The target is UPF0122 protein DCY72_05135 from Oscillospiraceae.

Target sequence: MNSKPDISLLYDFYAELLKDSQRQVVELYVNEDLSLSEVAEILHISRQGVRDSLGRAERKLYEYEQKLGLLKAYRQRQERDEAVRGLIDKIKHTESGDITPLLEQIEDLMQLNSD

Starting minibinder sequence: MPLGRELLRLLRRFRAAAGIDDDDDDDDDEEAAFAILRREIARAQRRSNIEELEAVLRSLGDFNPDDVAEYLRRRRR

A model of the two together, with the target as the first chain:
């Protein structure tokens, strides 16, 4: 009913972990953008059965994110990549300055200082 | 797909090993499998970060070779 974008994003990460029946319902609803009634017709189940299956799949997707955090890590990596790009640009425009602090910041952003 | 090849492989292995189904009736086995998966994901992410840093440093060596070389020498033991 509500957040197709939220389910779609979690599905991109966790589709492999859904049971086949749940994956089928989410694929039709989210990626093929079908209504509940259209999914019900394709799968030969009731509209309420589709809603119940989607609800179960959605709860599983949120559970996997709570346990694994792949979406959160992906968003943090994108923020990190933007910051690293800025530091790289600074290094490329530093003609005779000391770039060691910039290199240290890049290493810190990539989380390699915990050896 | 937002997943790298290694992470996708790890998720596929987890699915096969865990016997994922509708019931969710064995929390102890599932939670132990999640703990293993979390550790393997963290290891894969660290390897990816190391590889990416090496690529960045190699690229920067083309622009500031002396400074990058000095930085790398300081990081050695």
């Amino acid at each position: 009913m509500n957040s197709k974008p939220d389910i779609s994003l979690l599905y991109d990460f966790y589709a492999e972990l859904l049971k086949d029946s749940q994956r089928q319902v989410v694929e039709l609803y989210v990626n093929e953008d079908l209504s509940l009634s259209e999914v019900a017709e394709i799968l030969h189940i009731s509209r309420q059965g589709v809603r119940d299956s989607l609800g179960r799949a959605e709860r599983k997707l949120y559970e996997y994110e709570q346990k694994l955090g792949l979406l959160k890590a992906y968003r943090q990596r994108q923020e990190r990549d933007e910051a690293v790009r800025g530091l790289i640009d600074k290094i490329k425009h530093t003609e005779s300055g000391d770039i060691t602090p910039l290199l240290e910041q890049i290493e810190d952003l990539m989380q390699l200082n915990s050896d | 797909m937002p997943l790298g090849r290694e992470l996708l492989r790890l998720l596929r292995r987890f699915r096969a090993a865990a016997g994922i189904d509708d019931d969710d009736d064995d929390d102890d086995d599932e939670e132990a499998a999640f703990a293993i998966l979390r550790r393997e994901i963290a290891r894969a992410q660290r390897r990816s970060n190391i590889e990416e840093l090496e690529a960045v440093l190699r690229s920067l060596g083309d622009f500031n070779p002396d400074d990058v070389a000095e930085y790398l020498r300081r990081r050695r033991r």

All structures and binding outcomes here are computed, with no affinity measurements behind them.

## Mutant 1: R12E, D21W, R75N

In the starting design, our first reference, binder Arg12 and Arg75 form salt bridges with target Glu16 and Glu107, respectively, while Asp21 grazes target Lys19. The predicted outcome of these substitutions is a loss of binding. The mutant cannot be placed reliably on the target. Removing both positive charges, and putting an acid beside target Glu16, probably spoils the charge match.

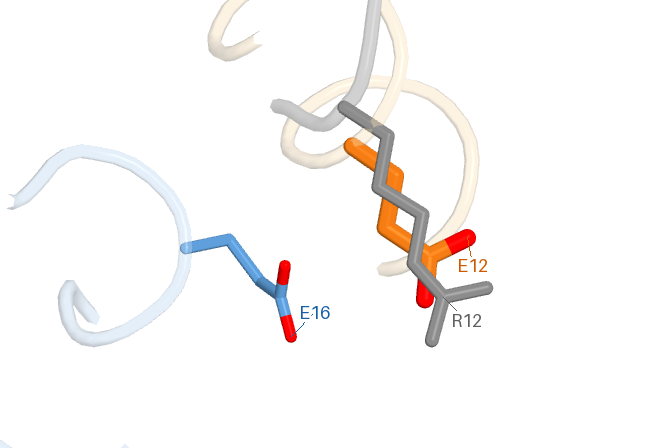
R12E beside target Glu16, with the old side chain gray, the new one orange and the target residue blue. These views use one predicted model apiece and draw its polar contacts as dashes; some don't hold up in repeat predictions, and the text doesn't count them.

## Mutant 2: R12E, L53F, Y71R

Binder Arg12 pairs with target Glu16, and Leu53 rests against target Glu107, Met110 and Leu112. Binder Tyr71 covers target Thr100, Leu103 and Glu104 and hydrogen-bonds to Glu107. Predicted affinity for this variant goes down. No dependable complex emerges, so the charge reversal, the bulkier phenylalanine and the lost tyrosine all remain suspects.

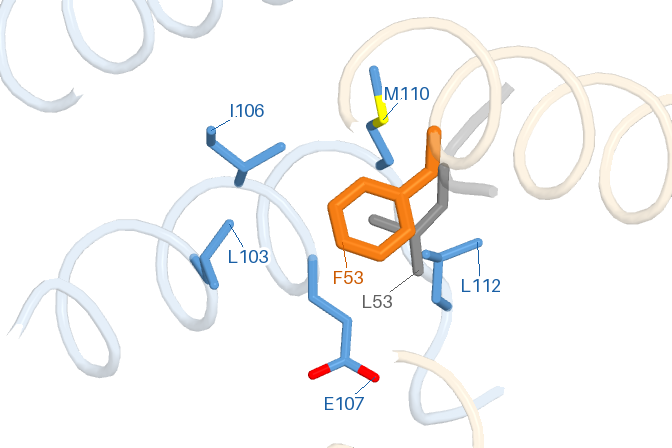
L53F among target Leu103, Ile106, Glu107, Met110 and Leu112.

## Mutant 3: P2F, R38Q, I50W

Pro2, in the binder's opening loop, touches target Asp12, Phe13 and Tyr74. On binder helix 2, Arg38 hydrogen-bonds to the backbone of target Lys67, and Ile50 meets target Leu112. The computed call on binding is unfavorable. The large aromatics may be hard to accommodate, but the pose is too uncertain to tell.

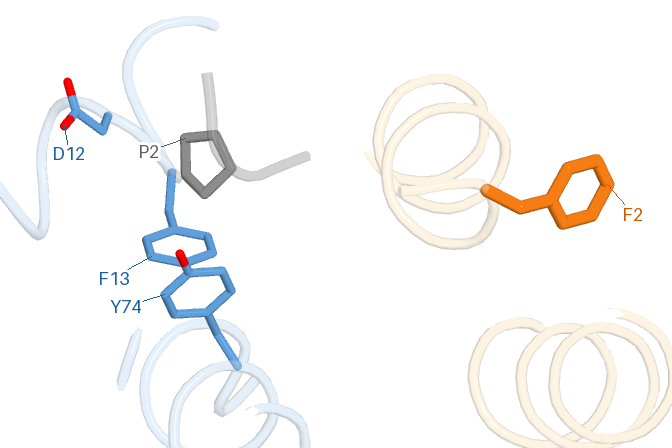
P2F near target Asp12, Phe13 and Tyr74, with the mutant overlaid on the reference pose.

## Mutant 4: P2L, F14Y, L60I

Binder Pro2 is replaced again, along with Phe14, which lies against target Leu17, and Leu60, which contacts target Ile91. The modelled outcome is weaker binding, without a trustworthy pose. Even an added hydroxyl or a relocated branch could disturb close packing, though neither is tested alone.

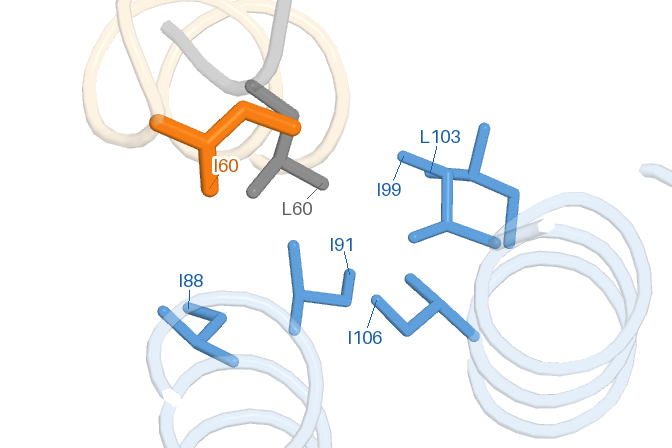
L60I with target Ile88, Ile91, Ile99, Leu103 and Ile106.

## Mutant 5: D67Q

Asp67, on binder helix 3, leans against Ile99 in a target loop. Predicted affinity for D67Q goes up, and this mutant becomes the reference.

Binder Gln67 keeps that contact and adds hydrogen bonds to the backbone of target Gly97 and Ile99. Glutamine reaches farther than aspartate and can donate as well as accept hydrogen bonds, which likely suits an exposed backbone. The gain comes even though binder Pro2 loses contact with target Asp12 and Phe13.

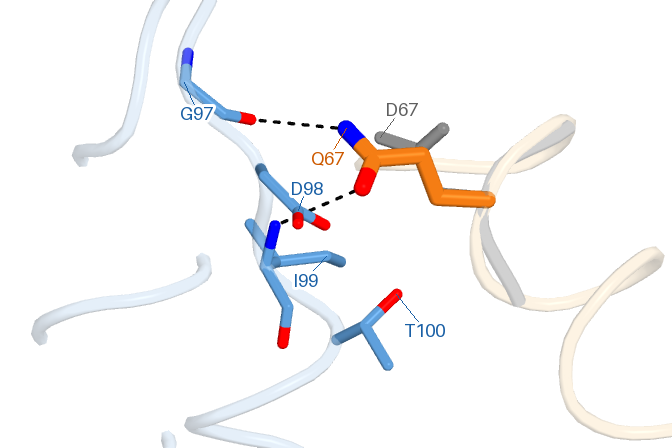
D67Q beside target Gly97, Asp98, Ile99 and Thr100.

## Mutant 6: R12Q, R46Q, Y71N

Binder Arg12 bridges to target Glu16, Tyr71 engages target Leu103, Glu104 and Glu107, and binder Arg46 has no steady partner. The prediction for this set is strongly unfavorable. No reliable pose results, plausibly because the neutral amides replace neither the salt bridge nor the ring's packing surface.

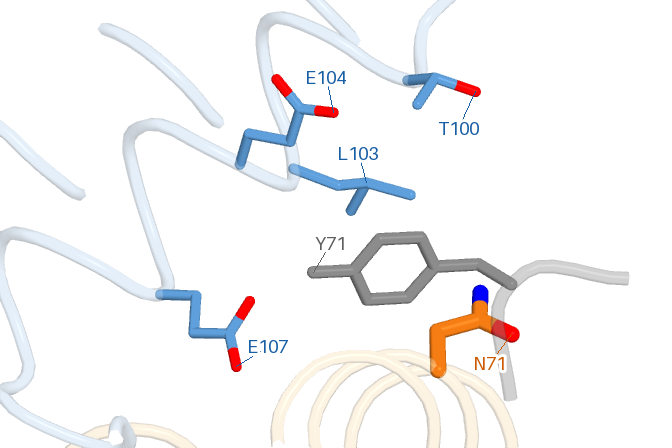
Y71N with target Thr100, Leu103, Glu104 and Glu107.

## Mutant 7: R12F, Q45M, F63W

Besides binder Arg12, the partner of target Glu16, this changes Gln45, which brushes target Leu70 and Ala73, and Phe63, which lies along target Lys92. The predicted outcome is a loss of binding. Met45 now contacts target Ala73 and Trp63 stays on target Lys92, but Phe12 hardly reaches target Glu16. The missing salt bridge probably outweighs the added packing.

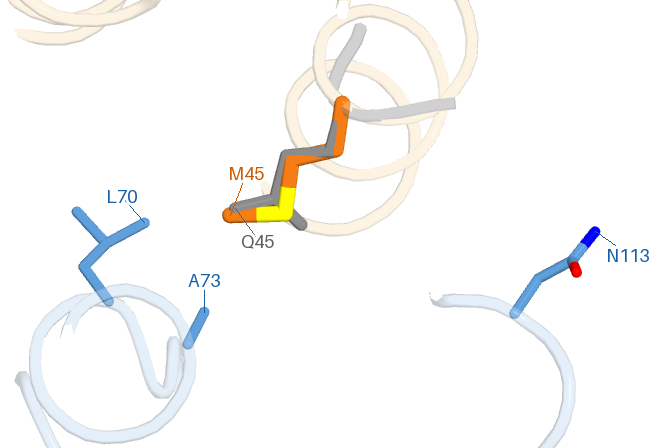
Q45M near target Leu70, Ala73 and Asn113.

## Mutant 8: F14D, R38F, L60G

Binder Phe14 and Leu60 cover target Leu17 and Ile91, respectively, and Arg38 bonds to the backbone of target Lys67. Predicted affinity falls sharply, and the binder has no convincing placement. A charge facing leucine and a glycine facing isoleucine would both sacrifice hydrophobic contact, and glycine may also loosen the helix.

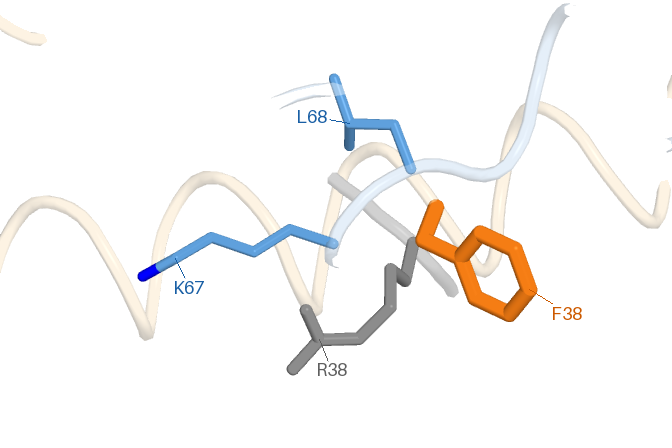
R38F beside target Lys67 and Leu68.

## Mutant 9: F34M, Q67L, Y71M

Binder Phe34 touches target Tyr64, Lys67 and Leu68. Binder Gln67 bonds to the target loop, while Tyr71 meets target Leu103, Glu104 and Glu107. The computed call is strongly unfavorable.

Met34 retains target Tyr64 and Leu68, Leu67 retains target Ile99, and Met71 keeps only target Leu103. The hydrogen bonds from binder positions 67 and 71 are gone, which suggests that hydrophobic contact alone is insufficient along helix 3.

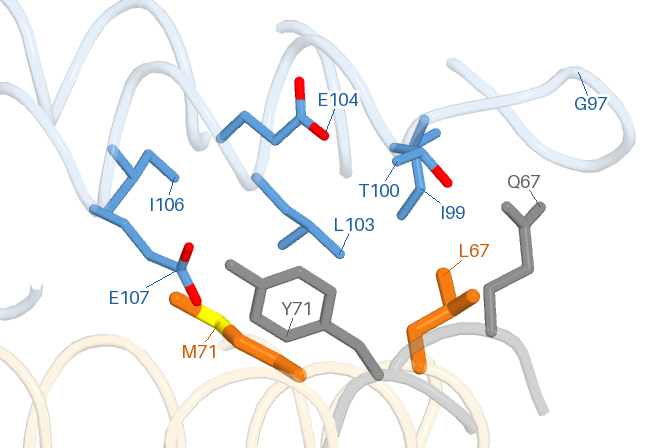
Y71M and Q67L with target Gly97, Ile99, Leu103, Glu104 and Glu107.

## Mutant 10: L37F, L53M, F63Y

On binder helix 2, Leu37 contacts target Leu68, Leu53 contacts target Glu107 and Met110, and Phe63 contacts target Lys92. The outcome is no real change in predicted binding, so the reference stays. Binder Phe37 and Tyr63 keep the same partners, while Met53 also reaches target Ile106 and Leu112. Losses elsewhere, including the hydrogen bond from binder Asn49 to target Arg77, may offset that extra packing.

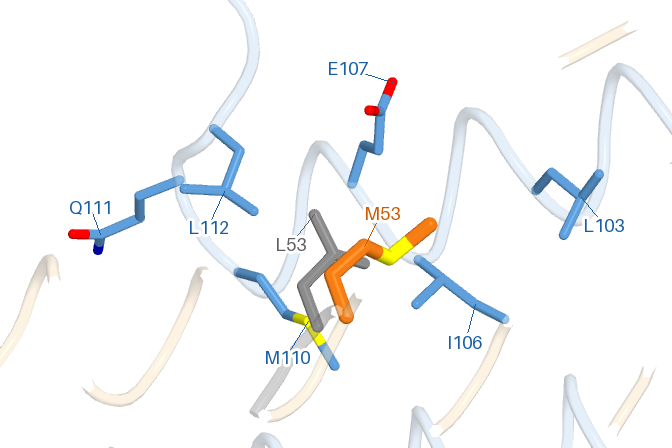
L53M among target Ile106, Glu107, Met110 and Leu112.

## Mutant 11: A42E, F63Y, N64H

Binder Ala42 has no lasting target contact, Phe63 rests on target Lys92, and Asn64, in the loop after helix 2, touches target Ile99. Predicted affinity goes up, and all three substitutions join the reference.

Binder His64 hydrogen-bonds to the backbone of target Ile91 and Thr94 and nestles against both, as well as Ile99. Binder Glu42 finds no partner, and Tyr63 stays on target Lys92. Histidine is the likeliest contributor, since its ring offers both packing surface and polar nitrogens, but its effect is not isolated.

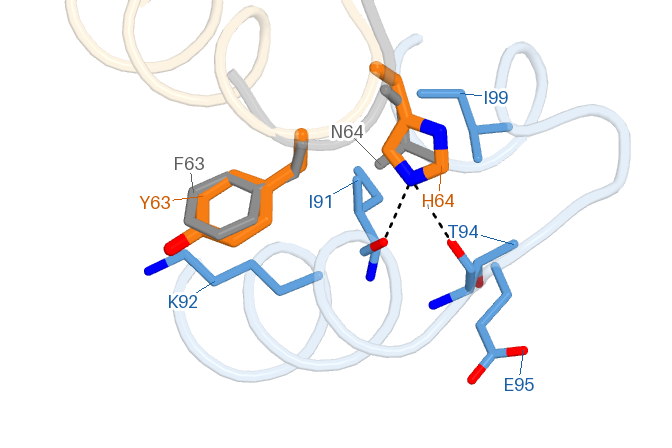
N64H and F63Y with target Ile91, Lys92, Thr94, Glu95 and Ile99.

## Mutant 12: L7E, F34L, I41L

Binder Leu7 skims target Leu70, Phe34 sits against target Tyr64, Lys67 and Leu68, and Ile41 meets target Leu68 and Leu70. The call on predicted binding is favorable, and this set is carried forward.

Binder Glu7 and Leu41 keep their predecessors' contacts, while Leu34 holds target Tyr64 and Leu68 but releases Lys67. Nearby, binder Glu30 gains a salt bridge to target Lys60 and a hydrogen bond to target Tyr64. Repacking may help it settle there, though a smaller residue at binder position 34 is not the whole explanation, as the mutant with F34M gains neither bond.

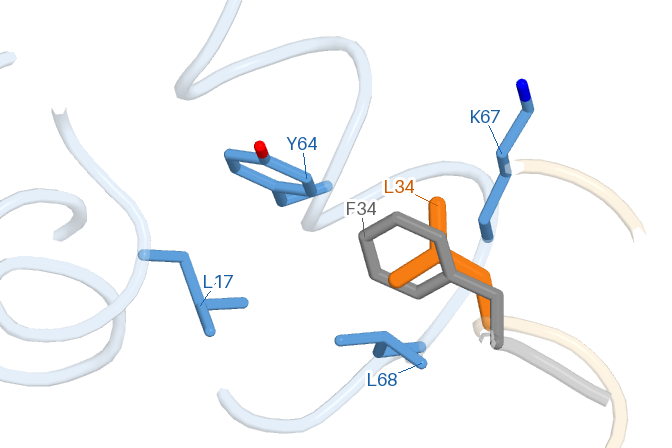
F34L with target Leu17, Tyr64, Lys67 and Leu68.

## Mutant 13: N49G, Y63F, Q67D

Binder Asn49 hydrogen-bonds to target Arg80, Tyr63 touches target Lys92, and Gln67 bonds to target Gly97 and Ile99. The predicted outcome is a loss of binding. The pose shifts, and although Phe63 adds contact with target Ile88, binder Gly49 loses its hydrogen bond and Asp67 disengages. The lost polar contacts are the probable cause, consistent with the D67Q result.

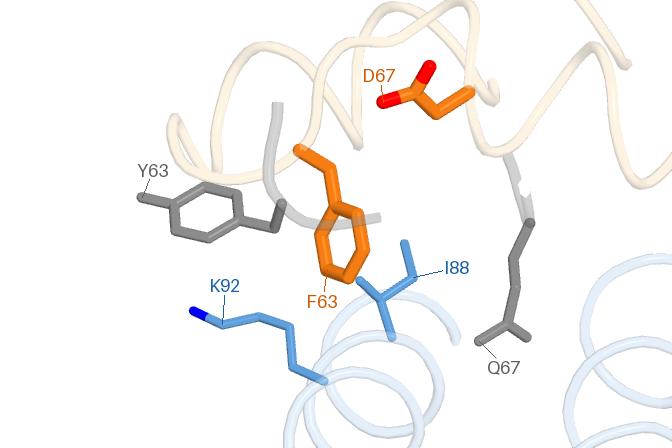
Q67D and Y63F with target Ile88 and Lys92, the old binder overlaid on the new pose.

## Mutant 14: L3E, F14L, D25W

Binder Leu3 and Phe14 cover target Phe13 and Leu17, respectively, while Asp25 just reaches target Lys19. Predicted affinity goes down. Glu3 gains a salt bridge to target Arg77, but binder Leu14 and Trp25 make no steady contact, and Pro2 leaves target Phe13 and Tyr74. The new ion pair apparently cannot repay the lost hydrophobic packing.

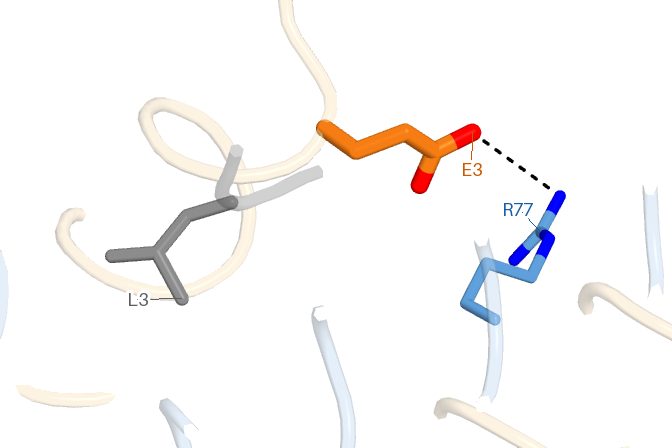
L3E and target Arg77, with the old binder overlaid on the new pose.

## Mutant 15: D21V, Y63F, H64I

Binder Asp21 bonds to the backbone of target Asp20 despite their like charges. Tyr63 lies on target Lys92, and His64 bonds to target Ile91 and Thr94. The computed verdict is unfavorable.

Binder Phe63 keeps its partner, but Val21 disengages and Ile64 only grazes target Ile91 and Ile99. Binder Arg15 also loses its bonds to target Glu16, Leu18 and Asp20. Losing polar contacts in both regions likely explains the decline.

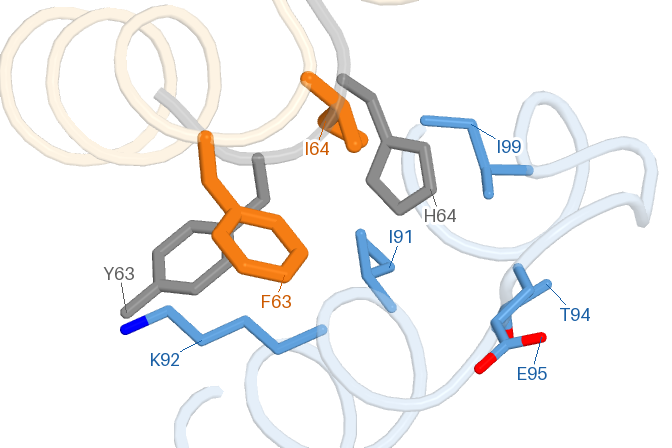
H64I and Y63F with target Ile91, Lys92, Thr94, Glu95 and Ile99.

## Mutant 16: P2A, D25E, R46P

Binder Pro2 contacts target Asp12, Phe13 and Tyr74, Asp25 brushes target Lys19, and Arg46 now rests against target Ser114. The outcome is a large loss of predicted binding. Ala2 scarcely reaches target Tyr74, and binder Glu25 and Pro46 have no steady partners. Proline lacks the backbone NH a helix needs, so it may distort helix 2, where Leu41 also loses target Leu70.

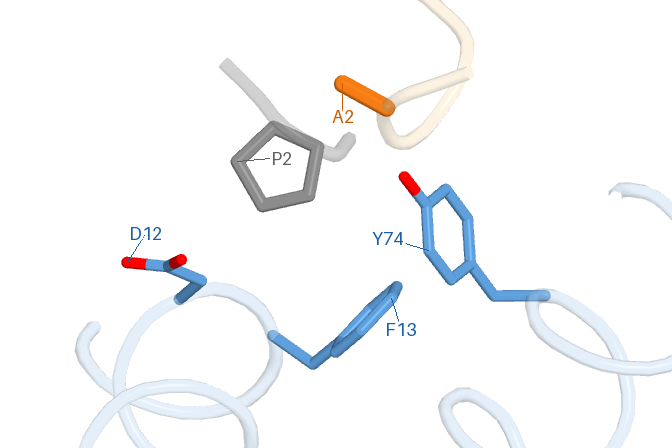
P2A near target Asp12, Phe13 and Tyr74.

## What this target wants from a binder

The best design is mutant 12, which carries L7E, F34L, I41L, A42E, F63Y, N64H and D67Q and is predicted to bind far better than the start.

Final sequence: MPLGREELRLLRRFRAAAGIDDDDDDDDDEEAALAILRRELERAQRRSNIEELEAVLRSLGDYHPDQVAEYLRRRRR

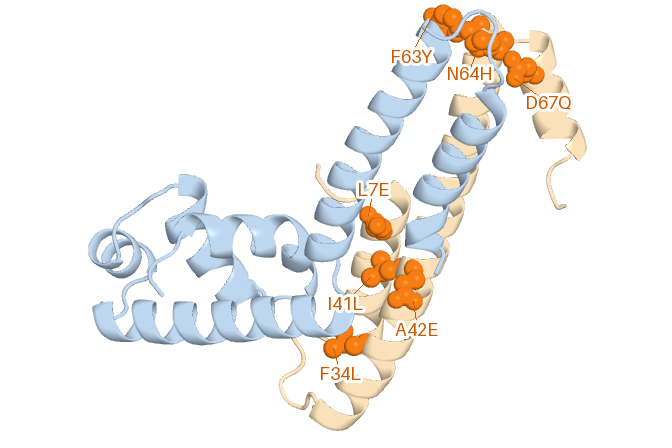
The final complex, with the target pale blue, the binder pale orange and side chains that differ from the start as orange spheres.

The predictions favor side chains that both pack and hydrogen-bond to the target backbone between Ile91 and Ile99. Binder Gln67 has the clearest support, being tested alone, and His64 fits the same pattern. Aspartate or leucine at binder position 67, or isoleucine at 64, forfeits those bonds.

The remaining evidence comes from combined substitutions and is less certain. On binder helix 1, it favors Arg12 opposite target Glu16 and Phe14 against target Leu17, with Arg15 keeping its bridge to target Asp20. Along helix 2, leucines at 34, 37 and 41 suit the target's Tyr64, Leu68 and Leu70 patch, flanked by Glu30 pairing with target Lys60, while Leu60 covers target Ile91. On helix 3, Tyr71 supplies a ring for target Leu103 and a hydrogen bond to target Glu107.

The predictions disfavor mutants that remove binder Arg12's charge, trade these hydrogen-bonding side chains for purely hydrophobic ones, replace binder Pro2 or Phe14, or put glycine or proline into helix 2.